Scientist: The binder covers a surface of helices and proline-dotted loops, mixing nonpolar and charged side chains, on the putative methyltransferase YcgJ from Planctomycetaceae.

The target is: MSKDLFRGTVPYYSRYRVPYPEPLLAKIRTKSALSGQGSLLDLGCGTGEIALRMAPFFRDVTAVDIDPEMLAAAEQKAQKRGIETIQWLNQSAEQFSADTDSFELVTIGAAFHWMDRRTIAERVREWLQPGKPLVVLGYTSIWSGTADWLPLVQTVIKKWLGEKRRAGSGEFPDAIDPHELVLTKSGYTLDEFEYQHPHTWTLDELIGNLYSTSFASPAVLGDKQSAFEADLRKTLLDYNSSGTYQEEMTFYALIATPY

The starting minibinder is: MHWDIFELKVSKEEAEEIEEILEKFFEEKKEESEEIKKYYGLMLNVNGNRLWVQLYTGSYNEELFEKLEDEIYDIAKSKLKELKRRKQ

Co-folded model of the target and the binder:
């Protein structure tokens, strides 16, 4: 019965995104030396995974995202679960501003590559309490994974959407720099962690996850979506008729402390 | 992987009783299921007048996760309701 109070409110794409492993989040909490009474800022919060899972360890949370539909889903989830300590703000990370020394931790999960990274990293330094970190989290995409079936997926995507991936123009001087270099150039020292987790996709999960991406979303596919999906399903079932596909996912955390 | 979290407003004493019954329940489930024993975690946190309950797993069995989550939620809510009646 109680589970039904939460069903139907979970957004489609948050259902199919692979969550961060708890050991990764636990490492972040340990390295941040959280007091239990500080404030968290989550920039690019999406449907609220980091904000919700980290909320127990803070007095309050500020969660920022440019997408109002993501925030609506996140806020509804929090309400149905009795969670009242999170403020949800519909803004870009670049519009957001806070007082100095406001946050015990700032997190950016799978969103830093969309931001003006140098500007955000420099501004966050001012908002962090002394000695407290900015943490950038992410995981490997299908374009960089090593599982044998991933090239088949890449080939189908290229067949329907072309070989050129959607990418920013790279107009800023650090547009091609890895996150690590941007952060160290912005006055941080880094402590880096990786956590590898075996993940088994069902066909529906894999397709749902692809539709949550910027390069294969329903909006990008348009009228091609049904034919793309049929081609992808056939391709993968021809490869493995059980409809399950295994990969070693790498999750990472860049724990950046101002110096 | 799956996770879910909920919060209850509690006194310190209520939190302690709810934590105890949830820990006992979860230990019993770990004895009944190797999957739960190996891959599931229950995290309980008290911060002020708030008790946080998080269930998480590295496994892929969504049906088992949802069932266990429902049981945990029902146990916690039922115990809190009982404790609130004692104070009246």
């Amino acid at each position: 019965m109680s589970k039904d109070l939460f069903r139907g409110t979970v957004p489609y794409y948050s259902r199919y995104r692979v969550p961060y492993p708890e050991p990764l989040l636990a490492k972040i909490r340990t390295k941040s030396a959280l007091s239990g009474q500080g404030s968290l800022l989550d920039l690019g919060c999406g449907t609220g995974e980091i904000a919700l899972r980290m909320a127990p360890f803070f007095r309050d949370v500020t969660a920022v995202d440019i997408d109002p539909e993501m925030l609506a889903a996140a806020e509804q989830k929090a309400q149905k679960r009795g969670i009242e300590t999170i403020q949800w703000l519909n803004q870009s990370a670049e519009q957001f501003s806070a007082d100095t020394d406001s946050f015990e931790l700032v997190t950016i999960g799978a969103a830093f590559h969309w931001m003006d990274r140098r500007t955000i990293a420099e501004r966050v330094r001012e908002w962090l309490q002394p000695g407290k970190p900015l943490v950038v989290l992410g995981y490997t995409s299908i374009w960089s994974g090593t599982a044998d079936w991933l090239p088949l997926v890449q080939t189908v995507i290229k067949k329907w959407l072309g070989e050129k991936r959607r990418a920013g123009s790279g107009e800023f001087p650090d547009a091609i720099d890895p996150h690590e270099l941007v952060l160290t150039k912005s006055g941080y020292t880094l402590d880096e962690f990786e956590y590898q987790h075996p993940h088994t996709w069902t066909l529906d999960e894999l397709i749902g996850n692809l539709y949550s991406t910027s390069f294969a979303s329903p909006a990008v596919l348009g009228d091609k979506q049904s034919a793309f999906e049929a081609d992808l399903r056939k391709t993968l079932l021809d490869y493995n008729s059980s409809g399950t596909y295994q990969e070693e996912m790498t999750f990472y955390a860049l724990i950046a402390t101002p110096y | 992987m799956h996770w879910d979290i909920f919060e209850l407003k509690v006194s310190k004493e209520e939190a302690e009783e709810i934590e105890e019954i949830l820990e006992k329940f979860f230990e019993e489930k770990k004895e009944e299921s190797e999957e739960i024993k190996k891959y599931y975690g229950l995290m309980l946190n008290v911060n002020g007048n708030r008790l946080w309950v998080q269930l998480y797993t590295g496994s892929y069995n969504e049906e088992l996760f949802e069932k266990l989550e429902d049981e945990i939620y029902d146990i916690a809510k039922s115990k809190l309701k009982e404790l609130k009646r004692r104070k009246q």

Colleague: Every structure and outcome here is computed, not measured.

Scientist: One variant combines p.Ile5Asp, p.Trp52Val and p.Glu66Tyr. On the binder's strands, Ile5 touches target Leu52 and Pro56, and Trp52 touches target Ala55, Pro56 and Ile83. Its helical Glu66 has no steady contact.

Colleague: It ranks far lower, with no reliable pose. Charge or lost bulk on this nonpolar patch may be responsible, but the replacements cannot be separated.

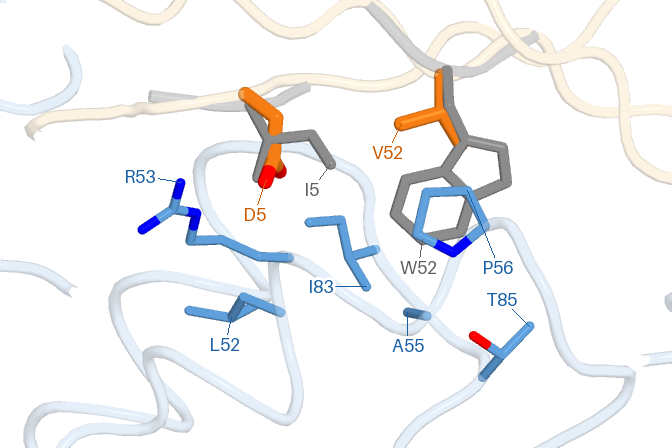
Replacements p.Ile5Asp and p.Trp52Val are overlaid on the parent pose near target Leu52, Pro56 and Ile83, with old side chains gray, new ones orange and target residues blue. In every panel, a dashed line is a polar contact in that particular model; the text counts only contacts that most of the models share.

Scientist: What about p.Trp3Val, p.Arg50Thr and p.Tyr60Met? Binder Trp3 lies against target Pro19, Glu49, Leu52 and Arg53. Binder Arg50 touches target Thr85 and hydrogen-bonds to the target's Phe58 backbone, while binder Tyr60 meets target His199 and Thr200.

Colleague: Binding is predicted to weaken greatly, and placement becomes uncertain. Three contacting residues change together, so none takes the blame alone.

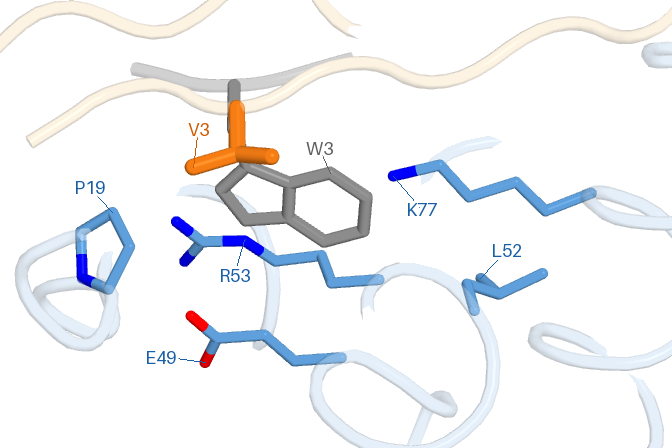
Replacement p.Trp3Val is overlaid on the parent pose near target Pro19, Leu52 and Arg53.

Scientist: And p.Arg50Tyr alone, removing that third-strand arginine beside target Phe58 and Thr85?

Colleague: It comes out far behind, without a dependable pose. A rigid, neutral ring probably substitutes poorly for a flexible, positive side chain there.

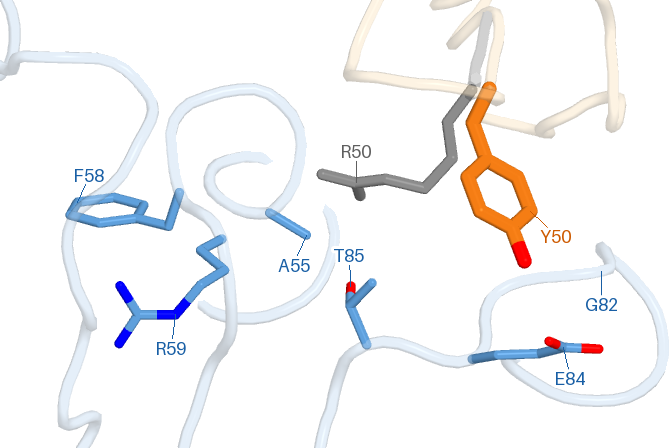
Replacement p.Arg50Tyr is overlaid on the parent pose near target Phe58 and Thr85.

Scientist: Asp4, in the binder's first strand, forms a salt bridge with target Arg81. What does p.Asp4Pro do?

Colleague: By the model, that variant is far less likely to bind, and no clear pose emerges. Proline removes the charge and a backbone NH, so both the bridge and the strand may suffer.

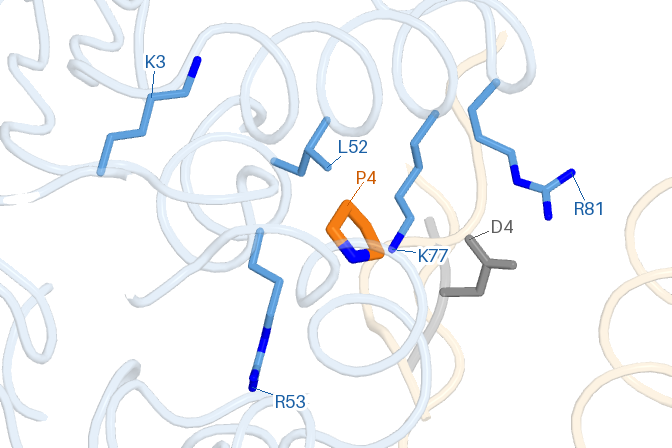
Replacement p.Asp4Pro is shown with target Lys77 and Arg81.

Scientist: How about p.Trp3Gln, replacing the first-strand ring against target Pro19, Glu49, Leu52 and Arg53?

Colleague: It ranks far lower, leaving the start as the parent sequence. The binder cannot be placed confidently; presumably the smaller, polar glutamine cannot replace tryptophan's broad packing face.

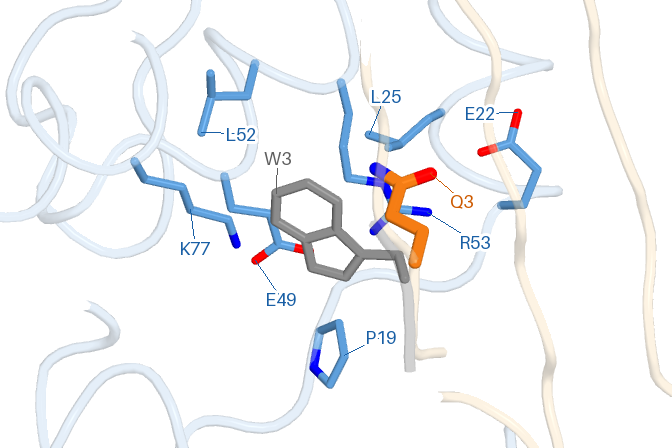
Replacement p.Trp3Gln is overlaid on the parent pose near target Pro19, Glu49, Leu52 and Arg53.

Scientist: In a binder loop, the Gly58 backbone hydrogen-bonds to target His197. What follows from p.Gly58Glu?

Colleague: This variant comes out ahead and becomes the parent sequence. Glutamate packs against and hydrogen-bonds to target Tyr195, a reach that glycine lacks and that plausibly helps. Binder Asp4 and Phe6 also pick up target Phe6, and binder Glu66 meets target Arg7.

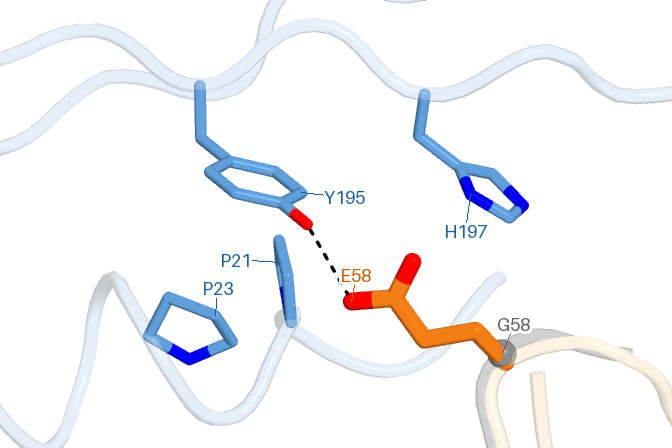
Replacement p.Gly58Glu is shown with target Tyr195 and His197.

Scientist: Binder Met1 nestles among target Pro19, Tyr20, Pro21, His197 and Phe251. How does p.Met1Ile fare?

Colleague: It is predicted to strengthen binding and is carried forward. Isoleucine gains target Val18 but loses Tyr20 and Phe251. Binder Tyr56 adds target Pro21 and a hydrogen bond to the target's Glu22 backbone, while binder Glu66 loses a salt bridge with target Arg7. These mixed changes offer no clear explanation.

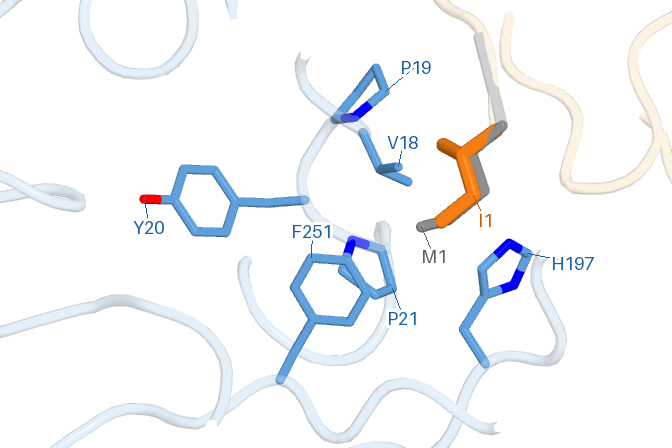
Replacement p.Met1Ile is shown with target Val18, Pro19, Pro21 and His197.

Scientist: In this parent sequence, binder Arg50 touches only target Thr85. What does p.Arg50Tyr do here?

Colleague: It again falls far behind, with no trustworthy pose. Losing the hydrogen bond to target Phe58 therefore seems an incomplete explanation; arginine's charge or shape may matter.

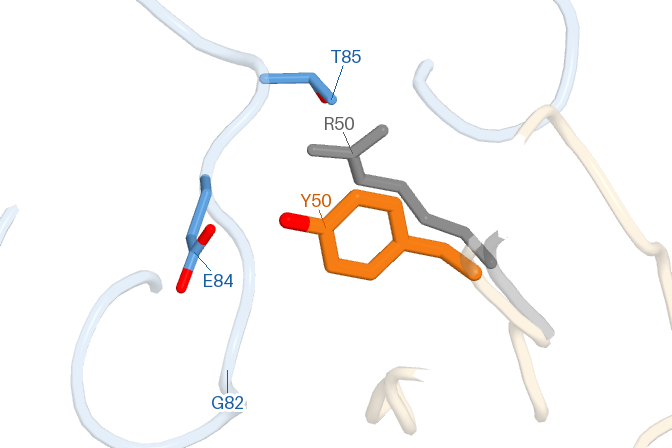
Replacement p.Arg50Tyr is overlaid on the parent pose near target Glu84 and Thr85.

Scientist: Consider p.Ile1Met, p.Asn45Val and p.Tyr73Phe. Binder Ile1 touches target Val18, Pro19, Pro21 and His197. The binder's second-strand Asn45 rests on target Pro56 and Phe57, and its helical Tyr73 on target Met1.

Colleague: The ranking is about level, so the parent sequence stays. Methionine adds target Phe251, valine keeps asparagine's partners, and phenylalanine has no steady contact. Binder Tyr56 loses its recent gains, so the effects might offset one another.

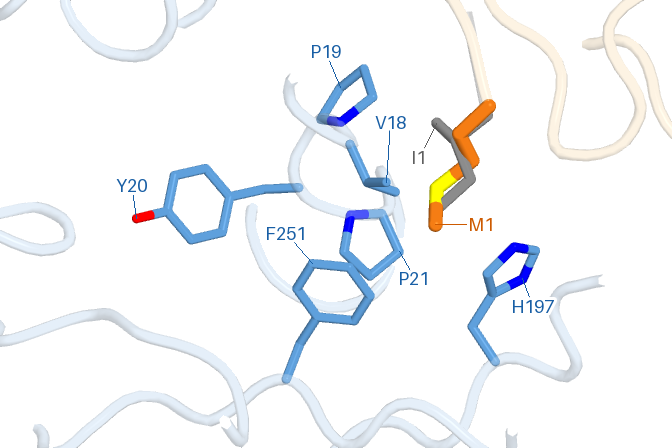
Replacement p.Ile1Met is shown with target Pro19, His197 and Phe251.

Scientist: Suppose p.Asn45Val, beside target Pro56 and Phe57, comes with p.Glu7Gln and p.Ser11Asp. Binder Glu7 pairs backbones with target Arg81, touches target Gly82 and Ile83, and hydrogen-bonds to the target's Glu84 backbone. Binder Ser11 has no steady partner.

Colleague: That variant ranks higher, and all three replacements are kept. Glutamine retains only the backbone pairing, aspartate makes no steady contact, and valine keeps the same neighbors. Binder Ile1 gains target Tyr20 and Phe251, and binder Trp3 gains target Lys77. Removing negative charge near target Glu84 might help, as might valine's nonpolar surface, but neither is isolated.

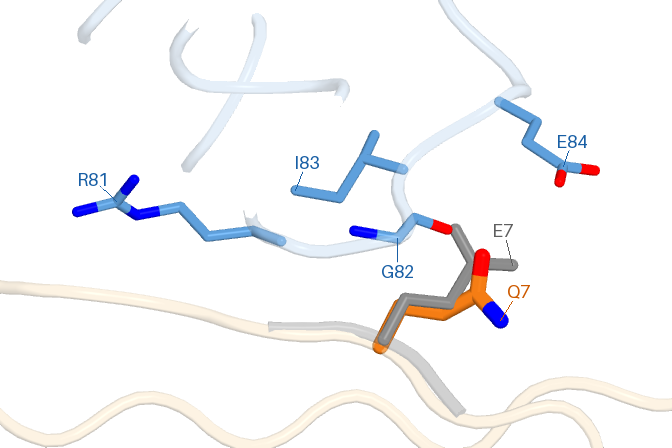
Replacement p.Glu7Gln is shown with target Arg81, Gly82, Ile83 and Glu84.

Scientist: What of p.Trp52Phe, where the binder's third strand covers target Ala55, Pro56 and Ile83?

Colleague: Predicted binding hardly changes, and tryptophan stays. Phenylalanine loses target Ile83, which binder Ile5 and Gln7 now touch. A smaller aromatic ring apparently suffices.

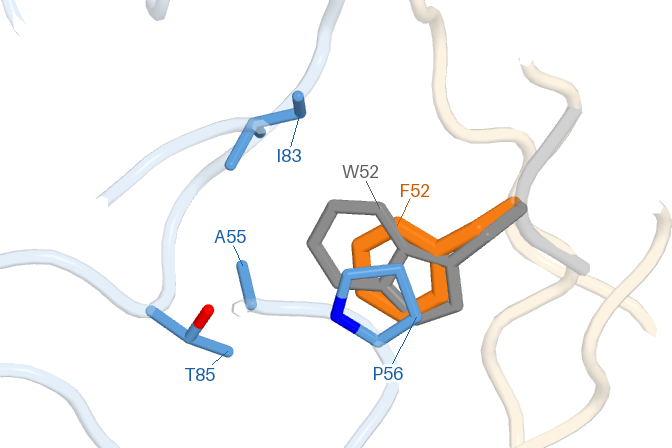
Replacement p.Trp52Phe is shown with target Ala55, Pro56 and Ile83.

Scientist: Binder Ile1 now contacts target Val18 through Pro21, His197 and Phe251. What happens with p.Ile1Val?

Colleague: It roughly ties and is not adopted. The shorter valine loses target Tyr20 and Phe251, suggesting those contacts are dispensable.

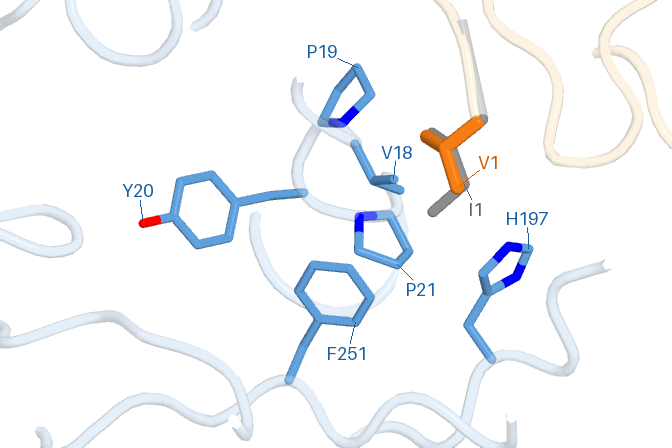
Replacement p.Ile1Val is shown with target Val18, Tyr20 and Phe251.

Scientist: And p.Ile1Met alone, starting from those same contacts?

Colleague: It also ranks about the same, so isoleucine remains. Methionine keeps all those partners except target Tyr20. Isoleucine's earlier advantage seems to depend on the surrounding sequence.

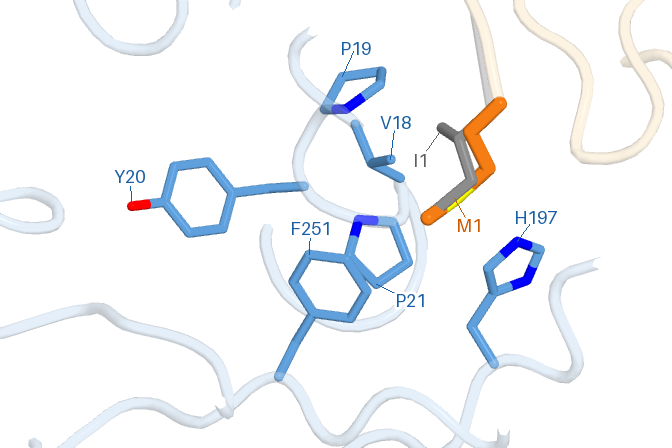
Replacement p.Ile1Met is shown with target Tyr20, Pro21 and Phe251.

Scientist: How does p.Ile5Ala compare, at the binder residue touching target Leu52 and Pro56?

Colleague: It comes out about even and is not carried forward. Alanine only grazes target Arg81, and binder Trp3 loses some packing, while binder Gln7, Arg50 and Gln54 gain hydrogen bonds. Bulk here seems optional, so the earlier aspartate variant more likely suffered from its charge or its companion replacements.

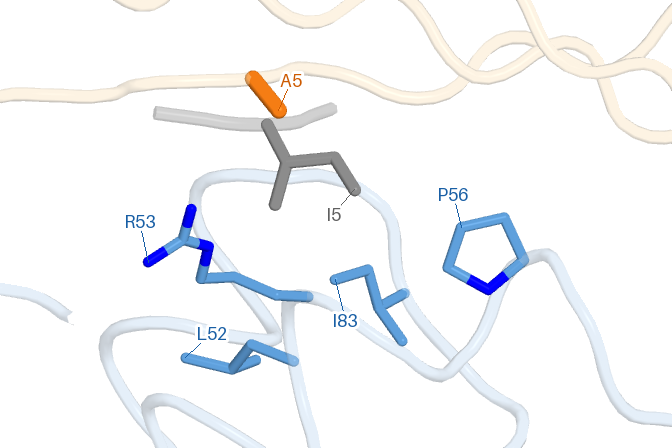
Replacement p.Ile5Ala is shown with target Leu52 and Pro56.

Scientist: Which design is best overall?

Colleague: The one carrying p.Met1Ile, p.Glu7Gln, p.Ser11Asp, p.Asn45Val and p.Gly58Glu. It ranks far higher than the start, with a confidently predicted interface.

Its sequence is: IHWDIFQLKVDKEEAEEIEEILEKFFEEKKEESEEIKKYYGLMLVVNGNRLWVQLYTESYNEELFEKLEDEIYDIAKSKLKELKRRKQ

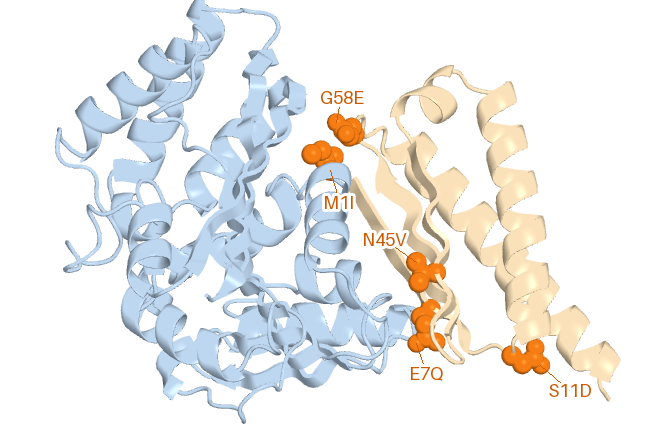
The whole complex shows the target in pale blue and the binder in pale orange, with side chains that differ from the start as orange spheres.

Scientist: So what does this target want from a binder?

Colleague: The predictions favor binder strands presenting Trp3 to the target's Pro19 and Leu52 region, Asp4 to target Arg81, and Arg50 to target Thr85, plus a loop Glu58 reaching target Tyr195 and His197. They accept isoleucine, valine or methionine at binder position 1, isoleucine or alanine at 5, and tryptophan or phenylalanine at 52. Binder Gln7, Asp11 and Val45 are supported only as a group. The salt bridge from binder Lys9 to target Glu84 and the hydrogen bonds from binder Asn47 appear in the best design, but no variant tests them. The predictions argue against glutamine at binder position 3, proline at 4 and tyrosine at 50.